The target is a Knr4/Smi1-like domain-containing protein: MEDVIEKLRELNEPVPVPLELPEEELLVEIEEELLIGIPAEFREFLLLVSDVVYGRLEPVTVTDPHSHTYLPEVAATAWDLGVPRELIPLCEDDGSYYCVAEDGEVVLWADGDLTDESWDSVWVWARDVWLES

The starting binder is an antibody Fv: VH: QVQLQESGPGLVKPSETLSLTCTVSGGSTTGSIILYTWIRQSPGKGLEWIGHIVNDGRIGYNPSLKSRLTISIDTSKTQFSLKLSSVTAADTAIYYCVRLIGSTFEEIWGQGTMVTVSS VL: DIQMTQSPSSLSASVGDRVTITCQASQDVRFFLNWYQQKPGKAPKLLIYDASRLQTGVPSRFSGSGSGTDFTFTISSLQPEDIATYFCQHLTIKLSAFGGGTKVEIK

The predicted pose of the binder on its target:
């Protein structure tokens, strides 16, 4: 986990309007609207690295309601397409969705169904997918 | 197999406290957010949300009723209750209890209980 | 505080007709809008949640759409068993509100 965080901080790309990290209270507000608890490791991911811009993938963010990465909006789109309600989107990728399950596992939804691909946590996903993007 | 059943007096005098209990049978509960809700419906009228309590103790109350309203839940989550003080004829309604699991939107309603406020 | 304004308050239609009911929120509720059916003498039944998602077992002739403040509920081909009152609802941890209801009858 710490190695992934350090790598993401080092690789963070400069942008004209930098993203911001949320505080805990904002995550509570999102949970209260969605009626779903954010799994512990996903909460840590949002608190520590959701301001990072890197590579091709753009994981969800929580600080700008007008962003195309805004978690409630990404979730609305994913669920409307058929992603199960209990899965919280982590990252959209060309019409597919990486999602976080209640137990913290990351799964891939593509072509209208869940695939066999999975990662034990958001940190494993960040190491093996995001950083390799 | 989850069932909800409202219980309490069907007749309450004006100015007294309306008190209802919802019994939840068939167990609980996976899911991080579960809402235990009271809703009422006056004869011939629409639905009115009274309030709810979350399985973690957070509470939401209808602002128009908040000053007279208490909702609570027991530690085993097998009963939750409604107390509405200083009732008037306007509080005459069918009262429903409801449980919602937020992650799946599985929602179970009780059958409803009629409460009449009359001398 | 949030108000849900539902229209029309009642309607009559023939079997096979397309029926449309609208719901307007007094502030932005994004997609957090549900639709219920209530038949006389019975508790309400959840048909649609998150604006457009059909509950398990609900016939595909029912649909919902919209986001923000303006929402639409549609019955594509009205059936006799669809005679009921329909309600919209906004729901969060902190608060909920129902629309005033729409009574649907057969001509």
């Amino acid at each position: 986990m710490e190695d992934v965080i350090e790598k993401l901080r080092e690789l963070n790309e400069p942008v004209p309007v930098p993203l911001e990290l949320p505080e805990e209270e904002l995550l509570v507000e999102i949970e209260e609207e969605l009626l779903i608890g954010i799994p512990a490791e996903f909460r840590e991911f949002l608190l520590l690295v959701s301001d990072v811009v890197y590579g091709r993938l753009e994981p969800v963010t929580v600080t700008d309601p007008h962003s195309h990465t805004y978690l409630p909006e990404v979730a609305a789109t994913a669920w409307d397409l058929g992603v199960p309600r209990e899965l919280i989107p982590l990252c959209e990728d060309d019409g597919s969705y990486y999602c976080v399950a209640e137990d913290g596992e990351v799964v891939l939804w593509a072509d209208g169904d869940l695939t066999d691909e999975s990662w034990d946590s958001v940190w494993v996903w960040a190491r093996d997918v995001w950083l390799e993007s | 197999q989850v069932q909800l059943q409202e219980s309490g007096p069907g007749l309450v005098k004006p100015s007294e406290t309306l008190s209802l209990t919802c019994t939840v049978s068939g167990g609980s509960t996976t899911g991080s957010i579960i809402l235990y809700t009271w809703i009422r419906q006056s004869p011939g009228k629409g639905l009115e949300w009274i309030g709810h309590i979350v399985n973690d103790g957070r509470i939401g109350y209808n602002p128009s009723l908040k000053s007279r309203l208490t909702i609570s839940i027991d530690t085993s989550k097998t009963q939750f209750s409604l107390k509405l003080s200083s009732v008037t004829a306007a509080d005459t309604a069918i009262y429903y209890c409801v449980r919602l699991i937020g992650s799946t939107f599985e929602e179970i309603w009780g059958q409803g209980t009629m409460v009449t406020v009359s001398s | 505080d949030i108000q849900m304004t539902q229209s029309p308050s009642s309607l009559s239609a023939s079997v096979g007709d397309r029926v449309t009911i609208t719901c307007q929120a007094s502030q932005d509720v994004r997609f957090f809008l549900n639709w219920y059916q209530q038949k006389p003498g019975k508790a309400p039944k959840l048909l649609i949640y998150d604006a457009s998602r059909l509950q398990t077992g609900v016939p595909s002739r029912f649909s919902g759409s919209g986001s923000g403040t303006d929402f639409t509920f549609t019955i594509s081909s009205l059936q006799p068993e669809d005679i009921a009152t329909y309600f919209c609802q906004h729901l969060t941890i902190k608060l909920s509100a129902f629309g005033g209801g729409t009574k649907v009858e057969i001509k």

The site is largely acidic. Its helices contribute E31, E32, E33, L34, P72, E73, A75, A76, W79 and D80, and its loops add L35, I36, G37, Y70, R85, E86 and E102. Target residues carry no prefix, while H: and L: mark the antibody's heavy and light chains, each numbered sequentially. Every structure and outcome here is computed, and none is measured. Each mutant is compared with the current lead, initially the starting antibody.

What happens with H:F105G and L:R30Y? H:F105, in CDR-H3, packs against L35 and R85, and L:R30, in CDR-L1, forms a salt bridge with E33.

Prediction: The mutant ranks far worse, with no reliable pose. Losing the ring, the charge or both could be responsible.

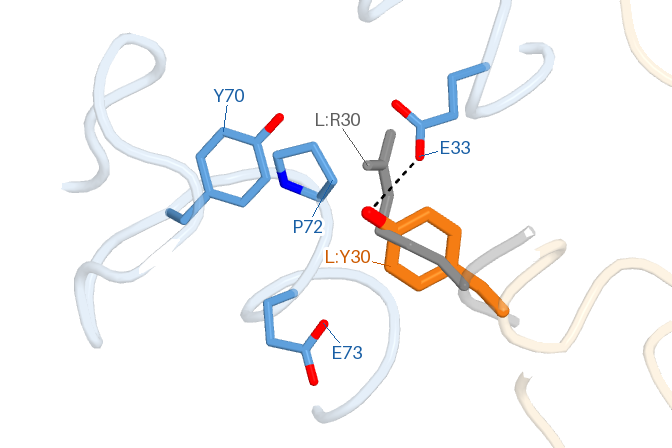
L:R30Y near E33, Y70, P72 and E73, with the old side chain gray, the new one orange and target residues blue. These views use one predicted model apiece and draw its polar contacts as dashes; only those that persist from model to model count as bonds in the text.

What about H:I33S with H:S103N? H:I33, in CDR-H1, rests on L35 and I36. H:S103 touches I36 and E86, sharing a backbone hydrogen bond with the latter.

Prediction: It underperforms badly in silico and cannot be placed confidently. Serine probably covers the hydrophobic pair poorly, though the asparagine may also hurt.

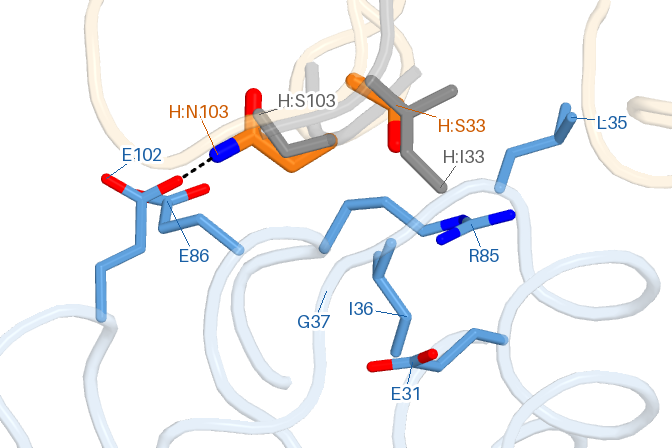
H:I33S and H:S103N around L35, I36 and E86.

How do L:F32Y and L:D50G fare? L:F32 lies against E33 and L34, while L:D50, in CDR-L2, pairs with R85.

Prediction: The modelled interaction gets weaker. Tyrosine adds a hydrogen bond to E33 and L:Y49 settles against R85, but the lost salt bridge likely outweighs both.

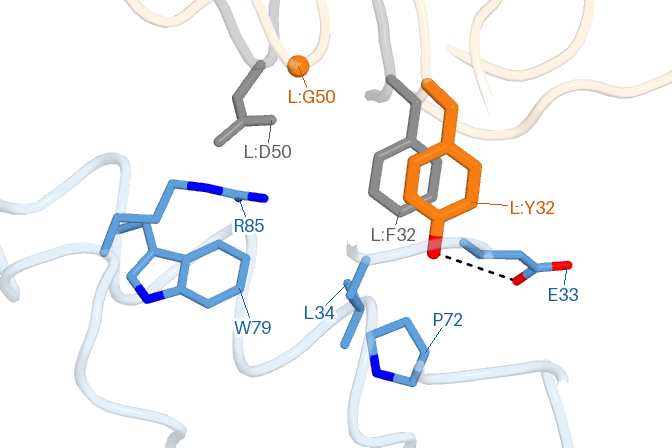
L:F32Y and L:D50G with E33, L34 and R85.

Next, what do L:R30G and L:I93P do? L:R30 pairs with E33. L:I93, in CDR-L3, packs against E32 and L35 and hydrogen-bonds to E32, backbone to backbone.

Prediction: The mutant is far inferior by the score, and its pose is uncertain. Glycine removes a charge and proline lacks a backbone NH, so either could disrupt binding.

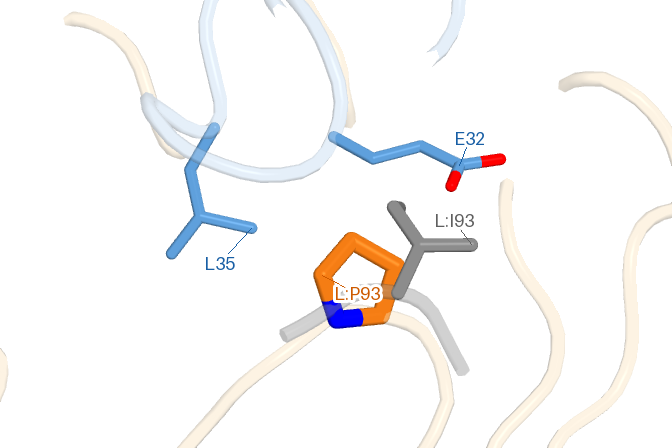
L:I93P beside E32 and L35.

What follows from H:G31R, at a CDR-H1 position that only grazes E102?

Prediction: It ranks much worse, and no dependable pose emerges. Despite the nearby negative charge, arginine may be too bulky here.

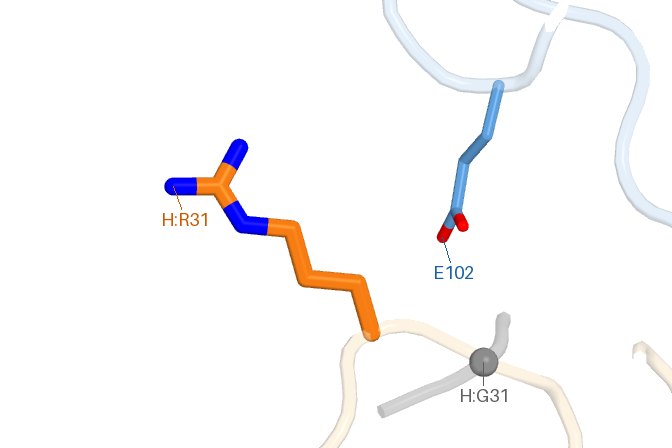
H:G31R near E102, laid onto the earlier design's pose.

And L:R53N? This CDR-L2 arginine lies against W79 and hydrogen-bonds to its backbone.

Prediction: The mutant outperforms the starting antibody in silico and becomes the current lead. Asparagine keeps the hydrogen bond without the packing, and L:Y49 meets R85. A long cationic side chain seems unnecessary, although the contacts do not clearly explain the gain.

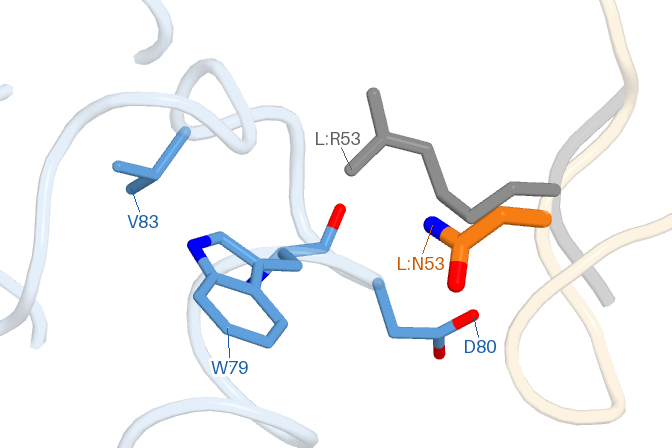
L:R53N with W79, D80 and V83.

What if L:R30N accompanies L:I93G? The arginine pairs with E33, and the isoleucine holds E32 and L35.

Prediction: This combination is predicted to destabilize the complex. Asparagine hydrogen-bonds to E73, and glycine retains only the backbone bond to E32. Losing the salt bridge and hydrophobic cover may both count.

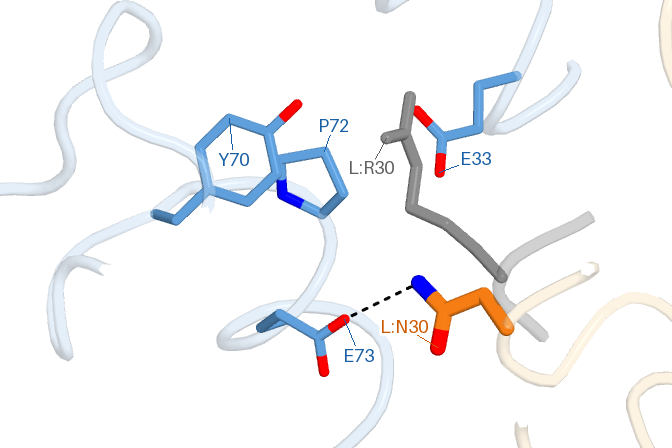
L:R30N among E33, Y70, P72 and E73.

How does CDR-L1 respond to L:F31Y and L:F32V? L:F31 touches P72, A76 and W79, and L:F32 touches E33 and L34.

Prediction: The modelled interaction gets stronger, and both mutations join the current lead. L:Y31 packs against L34, P72 and A76 and hydrogen-bonds to the P72 backbone, while L:V32 keeps E33. Valine may make room for tyrosine, but their contributions cannot be separated.

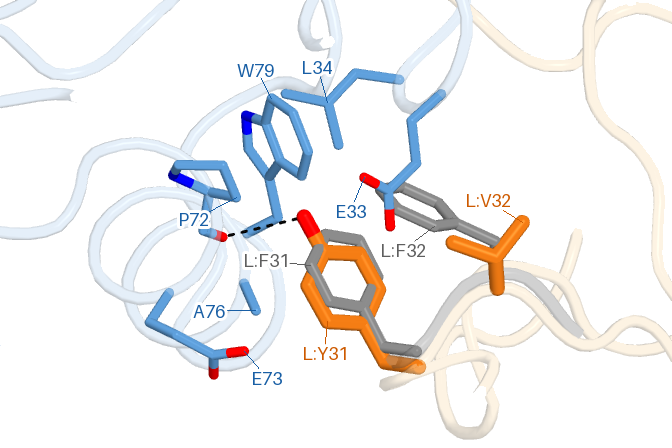
L:F31Y and L:F32V with E33, L34, P72, A76 and W79.

Where do H:S103D and L:Y31R lead? H:S103 touches I36 and E86 and makes backbone bonds with L35 and E86. L:Y31 sits against L34, P72 and A76.

Prediction: The mutant ranks worse. Aspartate brings negative charge near E102, and arginine keeps only A76, so repulsion and lost packing are both plausible causes.

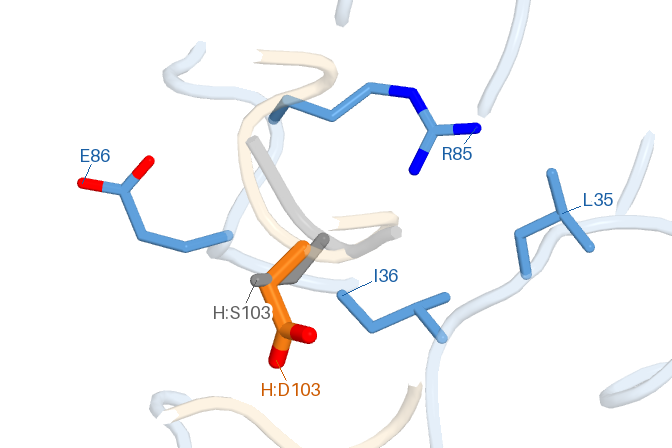
H:S103D with L35, I36, R85 and E86.

What comes of H:I33H with L:I93P? Both isoleucines contact L35, with H:I33 also reaching I36 and L:I93 bonding to the E32 backbone.

Prediction: The mutant underperforms severely in silico, leaving no trustworthy pose. Altering two contacts with L35 at once may be too much, and proline is again a suspect.

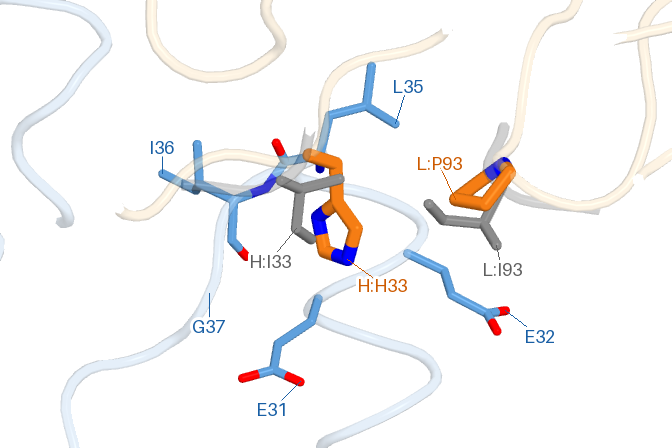
H:I33H and L:I93P around E32, L35 and I36.

What is the effect of H:L35F and L:Y31W? H:L35, in CDR-H1, touches the target's own L35, while L:Y31 packs against L34, P72 and A76 and bonds to the P72 backbone.

Prediction: A large destabilization is predicted. Phenylalanine still reaches L35, but tryptophan loses L34 and the hydrogen bond, and L:V32 and L:L91 lose their contacts. The larger rings may push neighbors away.

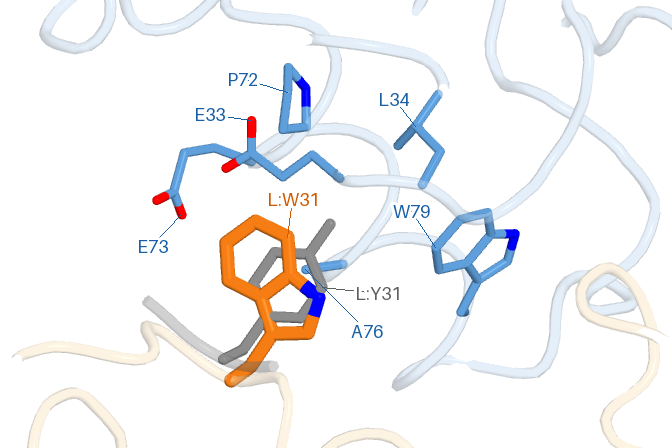
L:Y31W with L34, P72, A76 and W79.

What does L:R30N do alone? In the current lead, this arginine forms salt bridges with E33 and E73 and touches P72.

Prediction: The mutant is inferior by the score. Asparagine offers just a hydrogen bond to E33, suggesting that reach and positive charge matter between these glutamates.

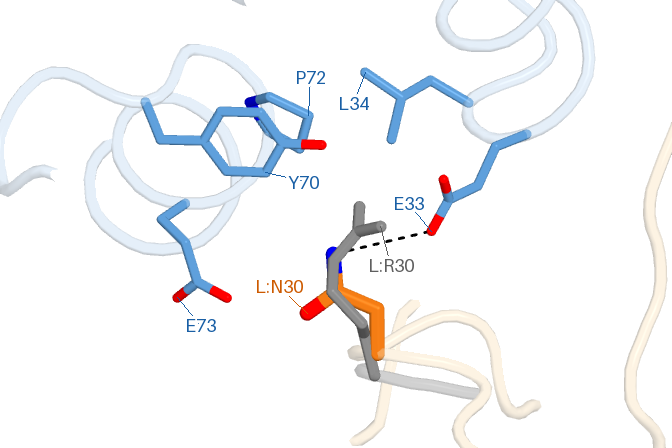
L:R30N near E33, P72 and E73.

How about L:Y31D with L:L91P? The tyrosine covers L34, P72 and A76, and the CDR-L3 leucine touches L35.

Prediction: The modelled interaction gets much weaker. Proline still contacts L35, but aspartate hardly reaches A76. A short acid probably suits this nonpolar patch poorly, and proline may also distort its loop.

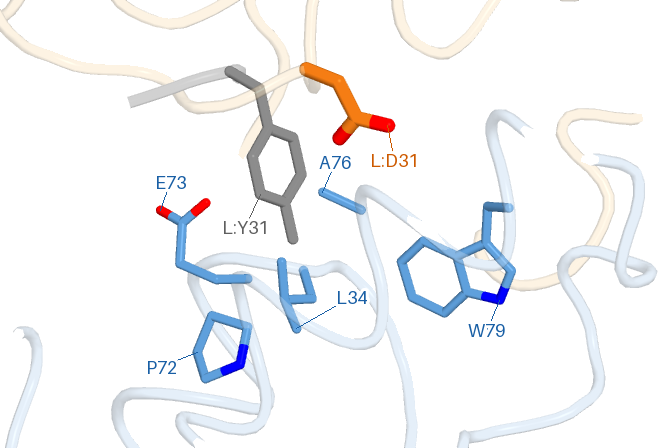
L:Y31D with L34, P72 and A76.

What do H:G31S and H:G60N bring? H:G31 only brushes E102, and H:G60, in CDR-H2, makes no lasting target contact.

Prediction: The mutant ranks better, and the current lead takes both mutations. Serine hydrogen-bonds to E102 through side chain and backbone, apparently fitting where arginine does not. H:N60 stays off the target, though it could help indirectly.

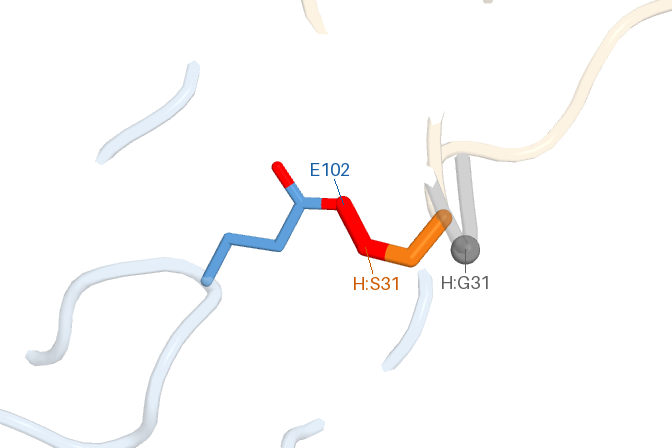
H:G31S beside E102.

How do H:F105Y and L:Y49L compare? H:F105 packs against L35 and R85, while the framework residue L:Y49 barely meets R85.

Prediction: The mutant underperforms in silico. Both positions keep their contacts, which leaves the cause unclear. Elsewhere, L:S52 loses its hydrogen bond to D80 and L:Y31 leaves L34, hinting at a shifted fit.

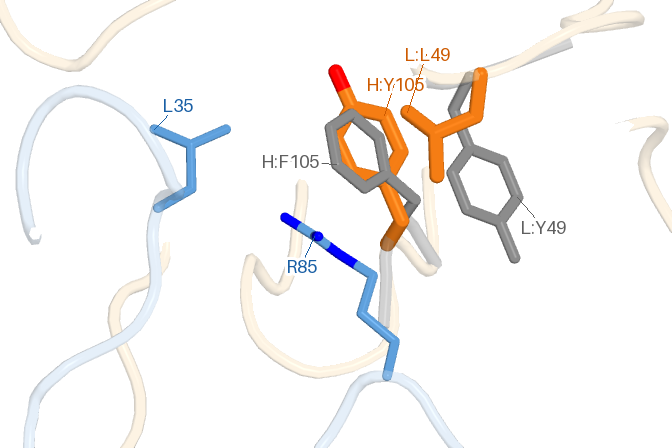
H:F105Y and L:Y49L with L35 and R85.

What results from L:D50E and L:K94N? L:D50 pairs with R85, and L:K94, in CDR-L3, now packs against E32.

Prediction: The mutant ranks far worse. Glutamate keeps the salt bridge and adds L34, and asparagine hydrogen-bonds to E32. However, L:Y31 loses its bond to P72 and CDR-H3 loses packing on E86. The longer acid may displace its surroundings, or the missing positive charge may matter.

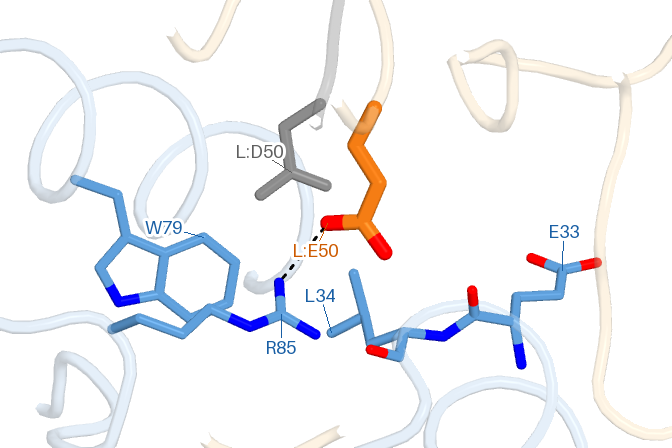
L:D50E with E33, L34, W79 and R85.

And what of L:I93E? The isoleucine packs against E32 and L35 and shares a backbone bond with E32.

Prediction: The modelled interaction weakens. The backbone bond survives, but the L35 contact goes and glutamate sits near the like-charged E32, both likely penalties.

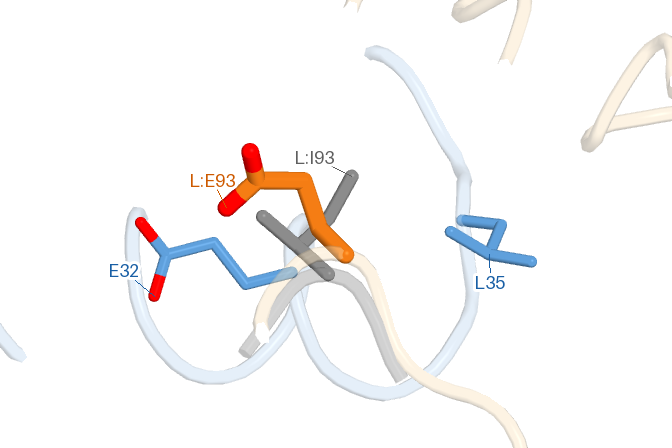
L:I93E beside E32 and L35.

The best design overall carries H:G31S, H:G60N, L:F31Y, L:F32V and L:R53N. It ranks far better than the starting antibody, with a confidently modelled interface.

Its sequence is: VH: QVQLQESGPGLVKPSETLSLTCTVSGGSTTSSIILYTWIRQSPGKGLEWIGHIVNDGRINYNPSLKSRLTISIDTSKTQFSLKLSSVTAADTAIYYCVRLIGSTFEEIWGQGTMVTVSS VL: DIQMTQSPSSLSASVGDRVTITCQASQDVRYVLNWYQQKPGKAPKLLIYDASNLQTGVPSRFSGSGSGTDFTFTISSLQPEDIATYFCQHLTIKLSAFGGGTKVEIK

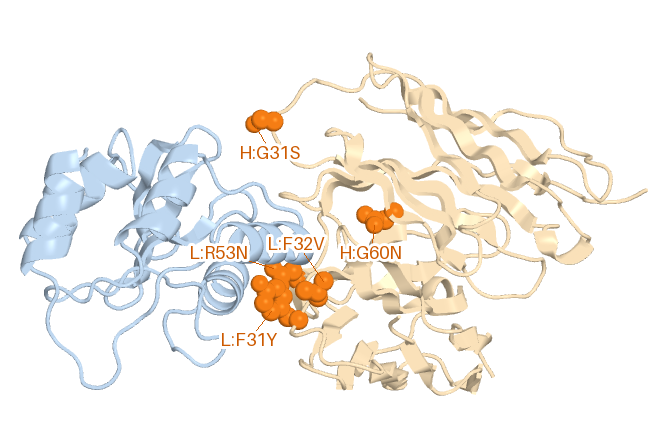
The final complex, with the target pale blue, the binder pale orange and side chains that differ from the start as orange spheres.

What does this target want from a binder? The predictions favor hydrophobic cover around L35, supplied by H:I33, H:L35, H:F105, L:L91 and L:I93. They favor complementary charges, with L:R30 at E33 and the short acid L:D50 at R85, while H:R58 keeps its pairing with E32. Tyrosine at L:31 beside a small L:V32 suits the L34, P72 and A76 patch, a small hydrogen-bond donor at H:31 suits E102, and asparagine is preferred to arginine at L:53.

The predictions argue against arginine at H:31, trading L:R30 for asparagine and placing an acid at L:93. Less certainly, because these mutations come in pairs, they also disfavor proline in CDR-L3, polar replacements for H:I33, aspartate at H:103, and charged or oversized side chains at L:31.